Side-chain changes in a minibinder against a Spirosoma response regulator

The target is a response regulator from Spirosoma, possibly a single domain of it.

Target sequence: MGNIQFCIYAVDDDEDDRYLIQEALKPYSDCSVTFFNDGESLLDDLLNSPEGKLPALILLDLDMPRVDGYKVLRTLKTNPNLNFIPILVLTATRSEETVHKAYRLGANTFMSKPSSFKEMTQLFQLMYTYWLKTVHIPNNP

Starting binder sequence: MNRQEEGAKKFLDIFEKTIDSADVEETELKIFEEFIESLLYALEYQGGDYSPSKIALKESLEKLLEKAKKKRKELKAQ

Predicted structure:
């Protein structure tokens, strides 16, 4: 197993989604994923994280009824210590209004949640290549 | 070439080859198009002045998006 270079945080409370995300990430031995049931637990972890222990990318599910994902976006993107972390928003439904609002609040990517493992794998290849290898500059020794 | 420019070239090379693949599927192209559109939306909402590397990235993403749309249209016509 190679060194973990990219820690991914995922806010998604659906066990089937979590399984698909984990399986889609298996080809990337330099990635790990940590799951959170809600936005509050994510924010608590990030606000209390030691320097240099922040995720390289956050996956945010906007479909969770108890969590205002827009509040999560606003909180992260108005905090100068956290606003550089890219946020990929996933949703089962999308409208022009929700897309516009997510981007206005600072989402870096807004995507329809894939319905199959094959589609999730295709999305994660794009996410890995672009957000982790292209735009994100890891703080590696 | 800095890391962002090198990464952008890698991204373009990989996904251009995917679009050109003989076995590319329509659903794969739909996800690719949505992903590229999402990146372009994000760049638009950043506002302000773009660096030369961001301008080059935006133009490259637009080119890839059009190529993917053309390929998907060709696949649907089959």
């Amino acid at each position: 197993m190679g060194n973990i270079q990219f820690c991914i945080y995922a806010v998604d409370d659906d066990e089937d989604d979590r399984y698909l995300i984990q399986e889609a990430l298996k080809p990337y031995s330099d990635c790990s994923v940590t799951f959170f049931n809600d936005g509050e637990s994510l924010l608590d972890d990030l606000l209390n994280s030691p320097e240099g222990k922040l995720p390289a990318l956050i996956l945010l599910d906007l479909d969770m009824p108890r969590v205002d994902g827009y509040k999560v976006l606003r909180t992260l993107k108005t905090n100068p210590n956290l606003n550089f972390i890219p946020i990929l928003v996933l949703t089962a439904t999308r409208s022009e209004e929700t897309v516009h609002k997510a981007y206005r609040l600072g989402a870096n990517t807004f995507m329809s949640k894939p319905s199959s493992f094959k589609e999730m794998t295709q999305l994660f290849q794009l996410m890995y290549t672009y957000w982790l290898k292209t735009v994100h500059i890891p703080n590696n020794p | 070439m800095n890391r962002q420019e090198e990464g952008a070239k890698k991204f373009l090379d990989i996904f251009e080859k995917t679009i050109d693949s003989a076995d590319v599927e329509e659903t794969e192209l739909k996800i690719f198009e949505e992903f590229i559109e999402s990146l372009l939306y994000a760049l638009e909402y950043q506002g302000g002045d773009y660096s030369p590397s961001k301008i080059a990235l935006k133009e490259s993403l637009e080119k890839l998006l059009e190529k993917a749309k053309k390929k998907r249209k060709e696949l649907k016509a089959q």

The structures and binding outcomes described here all come from computational prediction, not measurement.

The first design mutates the starting binder, its parent, with E34V, Y41L and L57D. In helix 2, E34 forms a salt bridge with target R94 and hydrogen bonds with target S112, while Y41 rests against target Y103. L57, in helix 3, has no steady contact. Predicted binding is essentially unchanged, and the parent stays. V34 gives up the polar bonds, but the binder shifts and its K30 pairs with target E119, which may compensate.

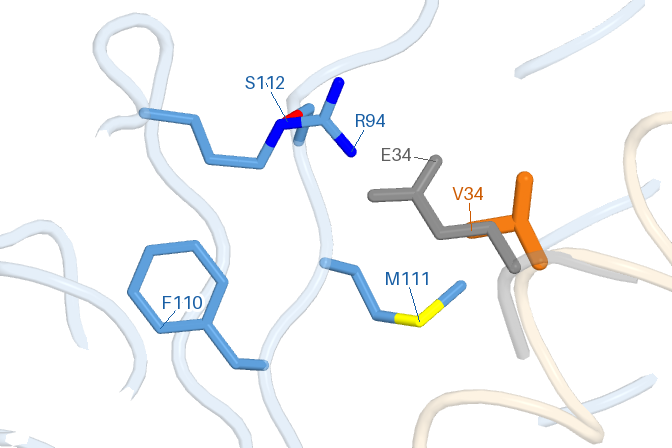
E34V near target R94, M111 and S112, with the old side chain gray, the new one orange and target residues blue. In every panel, a dashed line is a polar contact in that particular model; the text goes by what most predictions agree on, which may be fewer bonds.

Next come E34R, S38N, A42K and Y45L in helix 2. Besides the E34 bridge, these involve S38, A42 and Y45, which all meet target Y103; Y45 also hydrogen-bonds to target H100. This design ranks far worse. R34 puts a positive charge beside target R94, and L45 cannot make the hydrogen bond. Repulsion is a likely contributor.

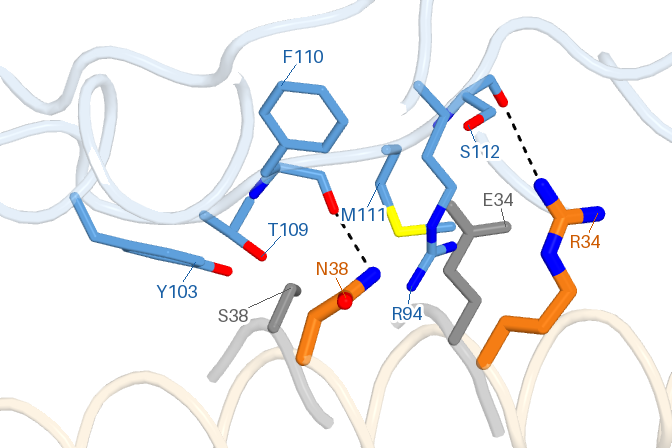
S38N and E34R with target R94, Y103, T109 and S112.

A8F and F11Q in helix 1 are combined with E28L. A8 has no steady contact, F11 lies against target Y130, and E28 grazes target Q122. The result is a poorer predicted binder. F8 takes over at Y130, Q11 meets target T129 and T134, and L28 touches Q122. These added contacts do not explain the decline.

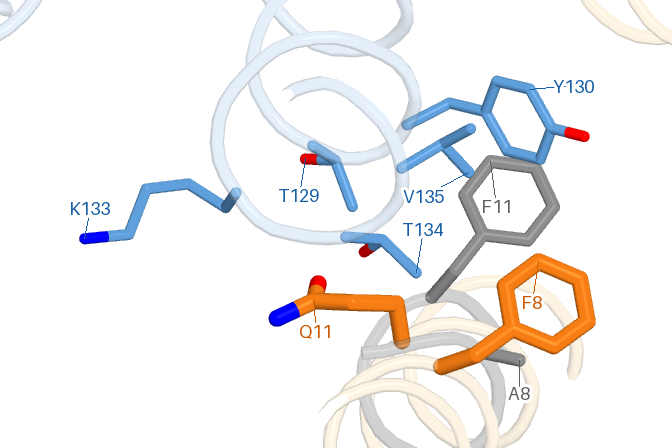
F11Q and A8F with target T129, Y130 and T134.

In G7Y, E25D and S38F, the old residues are a glycine with a backbone hydrogen bond to target T134, a loop glutamate paired with target K118, and a serine against target T109. The set is predicted to be severely damaging, and the binder cannot be placed reliably. Rings replacing such small residues may crowd the interface.

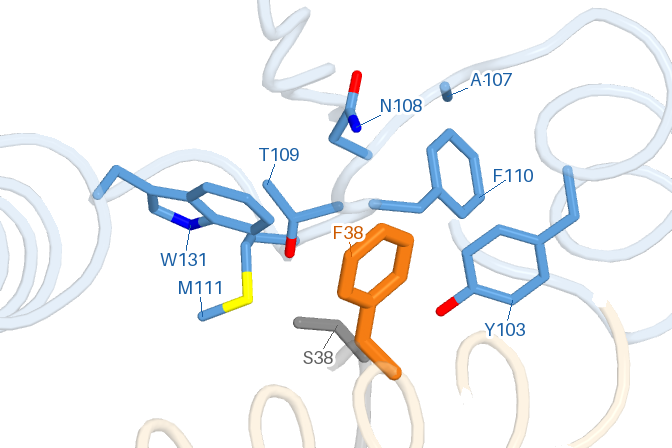
S38F with target Y103, T109 and F110.

R3K, F11D and T18M all fall in helix 1, where R3 brushes target T134 and P138, F11 contacts target Y130, and T18 has no lasting partner. Predicted binding is improved, and this design becomes the parent. D11 hydrogen-bonds to T134, M18 reaches target L126, and the binder's F15 now touches Y130. The new polar bond and the extra nonpolar contact could both help.

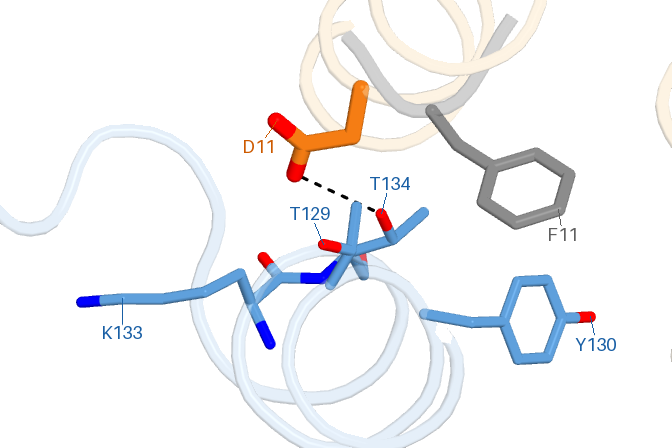
F11D with target T129, Y130 and T134.

The following design carries F15M, S38N, L40M and A42Q. F15 covers target L126, T129 and Y130, S38 and A42 sit by target Y103, and L40 makes no steady contact. It is a much poorer predicted binder, with no dependable placement. Losing the ring at 15 or enlarging the small residues in helix 2 may spoil the fit.

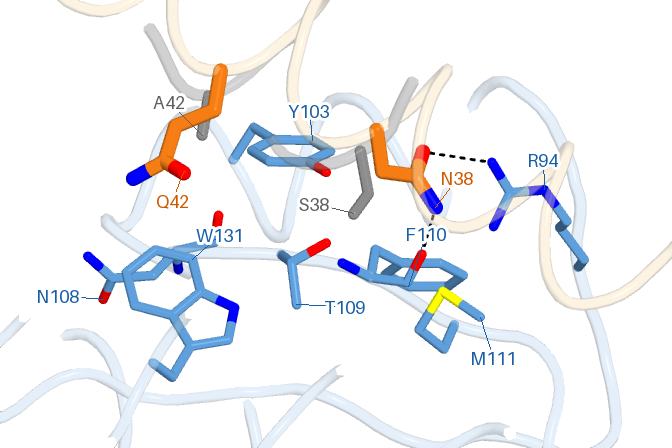
S38N and A42Q with target Y103, N108 and T109.

F15Y, M18A, E28G and F32S alter three binder residues that meet target L126, along with E28 beside target Q122. The design ranks worse. Y15 keeps its contacts and hydrogen-bonds to the L126 backbone, but A18, G28 and S32 retain little or no contact. The smaller side chains probably leave this nonpolar patch underfilled.

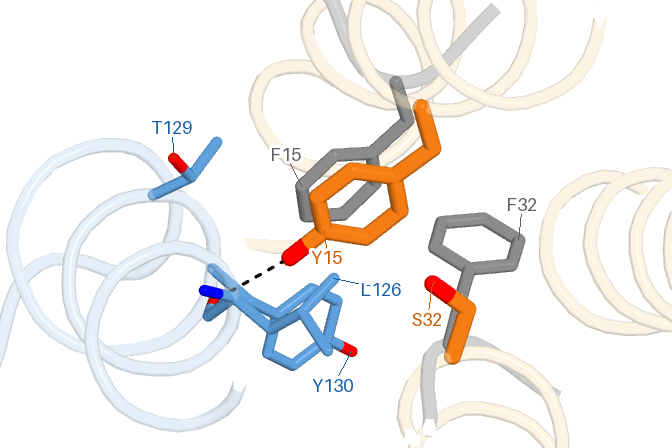
F15Y and F32S with target L126, T129 and Y130.

F15T, E34L and F35T replace the ring over target L126, the partner of target R94, and a phenylalanine nestled among target T109, M111, L126, M127, Y130 and W131. Predicted binding is greatly reduced, and no trustworthy complex emerges. Threonine is small and partly polar, so it probably cannot fill the space either ring leaves.

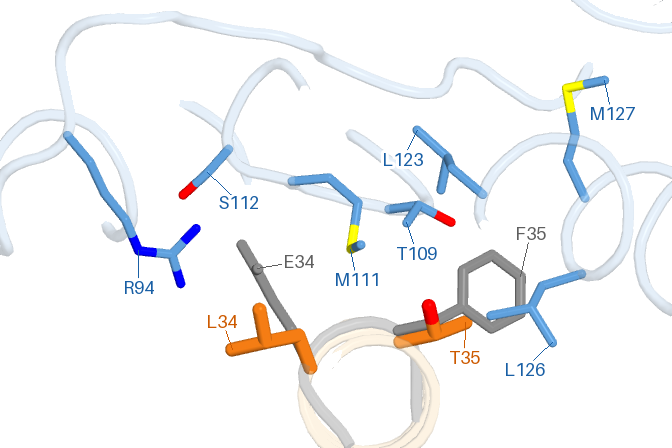
F35T and E34L, laid onto the parent's pose, with target R94, M111, L126 and M127.

With K10A, D11E and F32Y, the residues changed are a lysine with no steady contact, the aspartate bonded to target T134, and a ring against target L126. The combination is predicted to be damaging. Y32 still meets L126, while E11 touches target T129 and T134 without the hydrogen bond. That loss, or a hydroxyl near nonpolar surface, may be responsible.

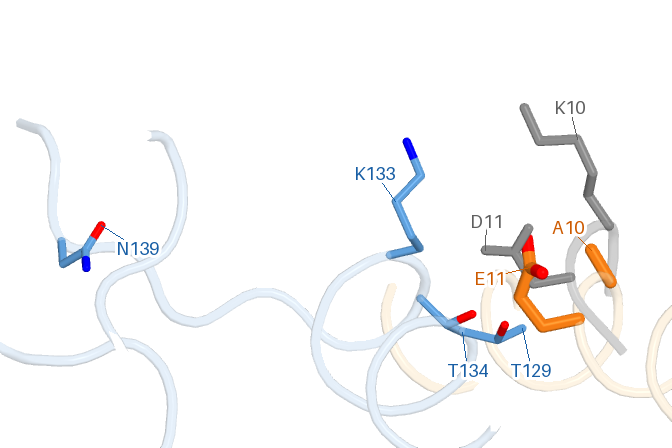
D11E and K10A with target T129, K133 and T134.

G7D, D11M and E28Q come next. G7 only skims target T134, D11 hydrogen-bonds to it, and E28 lies against target Q122. This is a better predicted binder and takes over as the parent. D7 contacts T134 and hydrogen-bonds to target H136, M11 spreads across target T129, Y130 and T134, and Q28 gains a backbone hydrogen bond with Q122. Helix 1 plausibly benefits from having a polar anchor at 7 alongside flexible packing at 11.

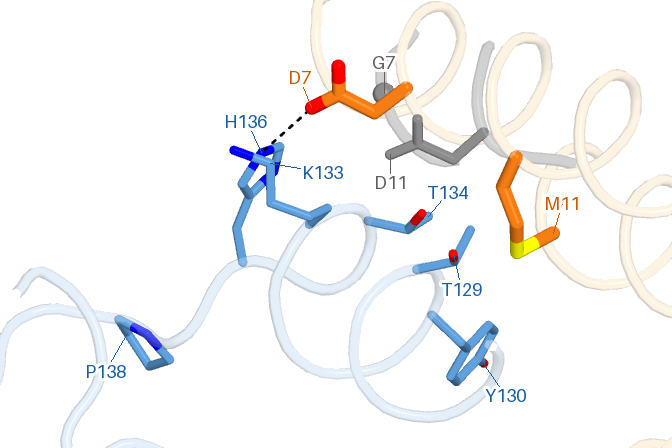
D11M and G7D with target T129, Y130, T134 and H136.

D7A, M11F and Q28E revisit those three contacts, together with A42Q at the alanine facing target Y103. The design ranks much worse. The hydrogen bonds to target H136 and Q122 vanish, F11 misses target T134, and Q42 meets target N108 and W131 instead of Y103. A looser helix 1 and added bulk at 42 are both possible causes.

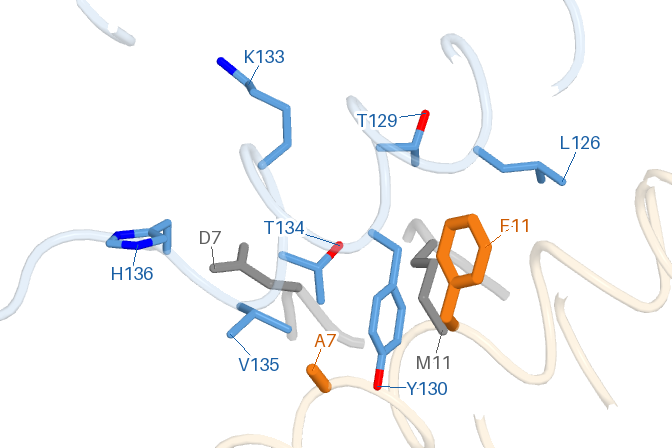
M11F and D7A with target T129, Y130, T134 and H136.

Another design combines F15L, E34Q, L39I and Y41W. F15 contacts target L126 and T129, E34 pairs with target R94, L39 touches target Y130 and W131, and Y41 meets target V99 and Y103. Predicted binding falls sharply. The binder shifts, L15 hardly reaches L126, Q34 lacks the salt bridge and I39 loses contact. W41 adds target H100, evidently too little to offset these losses.

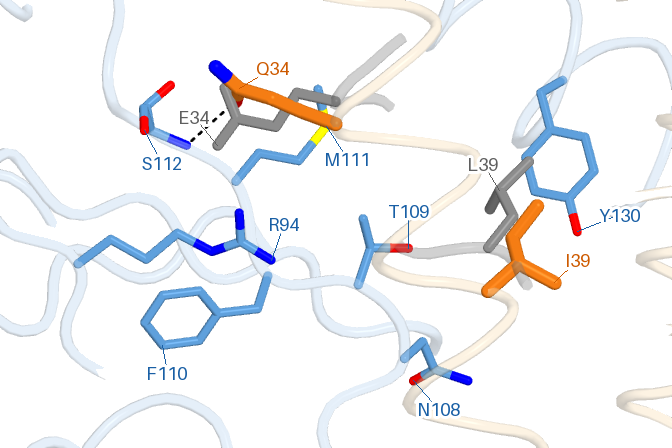
E34Q and L39I with target R94, S112 and Y130.

D13E, I14K, Q28E and S38Q follow. D13 has no steady partner, I14 rests on target T129, Q28 bonds with target Q122, and S38 touches target T109 and has a backbone hydrogen bond with target Y103. These mutations are predicted to be advantageous and are carried forward in a new parent. Q38 adds a hydrogen bond to Y103 and lies against target F110. Since the other mutations add no contacts, glutamine's reach is the likeliest explanation, though it is not tested alone.

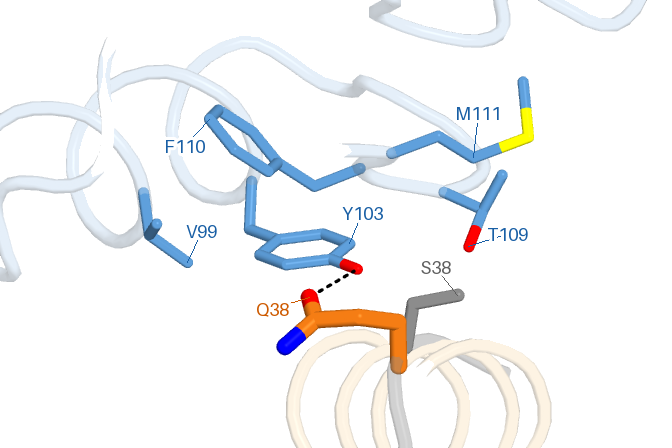
S38Q with target Y103, T109 and F110.

E6R, A8M and Q46H change the margins: E6 makes no steady contact, A8 grazes target T134, and Q46 grazes target N108. They are predicted to be tolerated, and the parent is retained. M8 settles against T134 and H46 hydrogen-bonds to the backbone of target A107, but such peripheral contacts seem to add little.

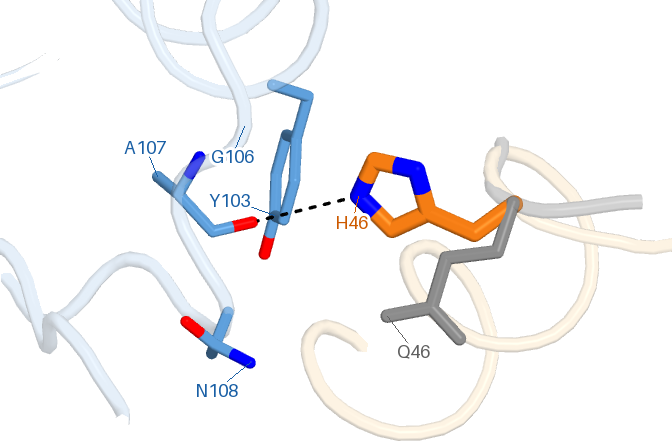
Q46H with target Y103, A107 and N108.

In Q4M, F15L, T27S and A42H, the old residues touch target H136 (Q4), L126 and T129 (F15), E119 and Q122 (T27, lightly), and Y103 (A42). The result is a far poorer predicted binder. S27 hydrogen-bonds to E119, but L15 misses T129, H42 trades Y103 for target N108 and W131, and the binder's D7 and E25 lose their polar bonds. Again, less bulk at 15 and more at 42 may disturb the fit.

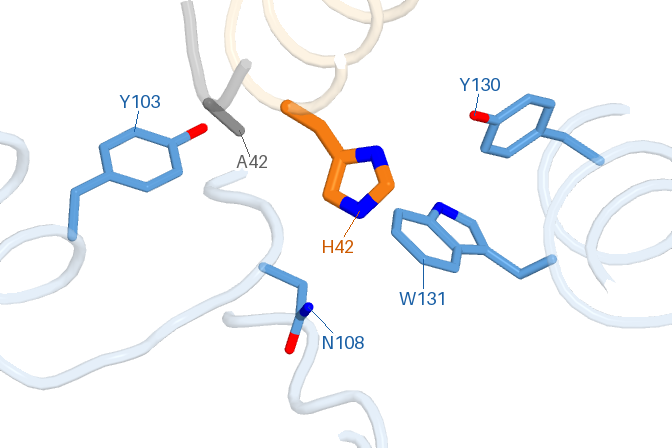
A42H with target Y103, N108 and W131.

D7N, F32Y, Q46D and L57V alter the partner of target H136, a ring on target L126, and residues lightly touching target N108 and Y130. This design ranks far worse. Y32 gains a hydrogen bond to target Q122, but neither N7 nor the binder's Q4 holds H136, and D46 and V57 have no steady contacts. The charge on D7 may matter for securing this end of helix 1.

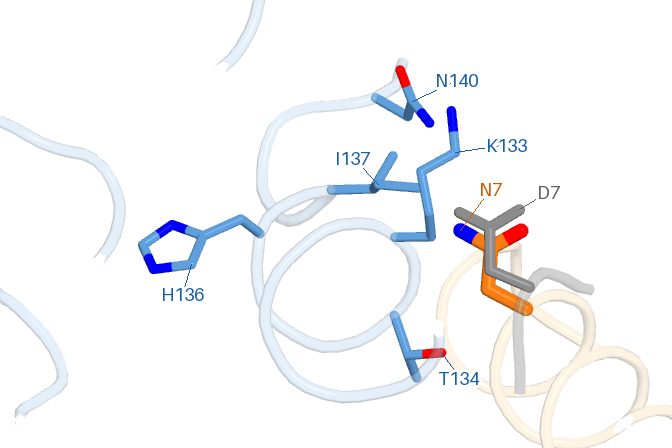
D7N with target K133, T134 and H136.

The best design overall carries R3K, G7D, F11M, D13E, I14K, T18M and S38Q. It is a far better predicted binder than the starting sequence, with a confidently modelled interface.

Final binder sequence: MNKQEEDAKKMLEKFEKMIDSADVEETELKIFEEFIEQLLYALEYQGGDYSPSKIALKESLEKLLEKAKKKRKELKAQ

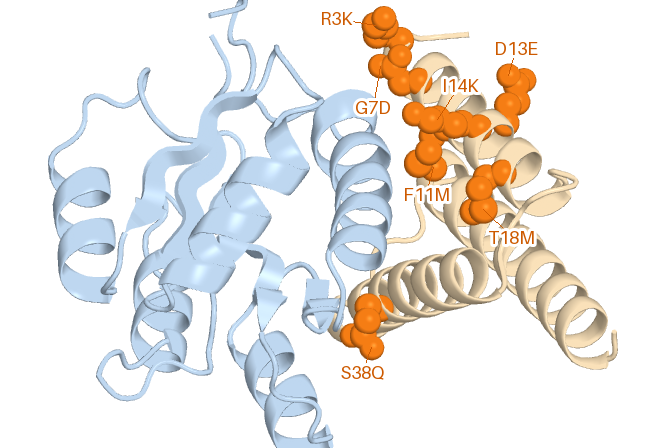
The final complex, with the target pale blue, the binder pale orange and side chains that differ from the start as orange spheres.

For this target, the predictions favor a hydrophobic core of binder F15, I31, F32, F35 and L39 over target M111, L123, L126, M127, Y130 and W131. In helix 1, they favor aspartate at 7 for target H136 and methionine at 11 across target T129, Y130 and T134. In helix 2, they favor glutamine at 38, a small alanine at 42 and tyrosines at 41 and 45 around target Y103, while E25 in the preceding loop pairs with target K118.

They disfavor replacing the core phenylalanines, enlarging residue 42, putting asparagine or phenylalanine at 38, and placing a positive charge at 34 near target R94. Because every mutation is tested in company, these preferences for single positions remain inferences.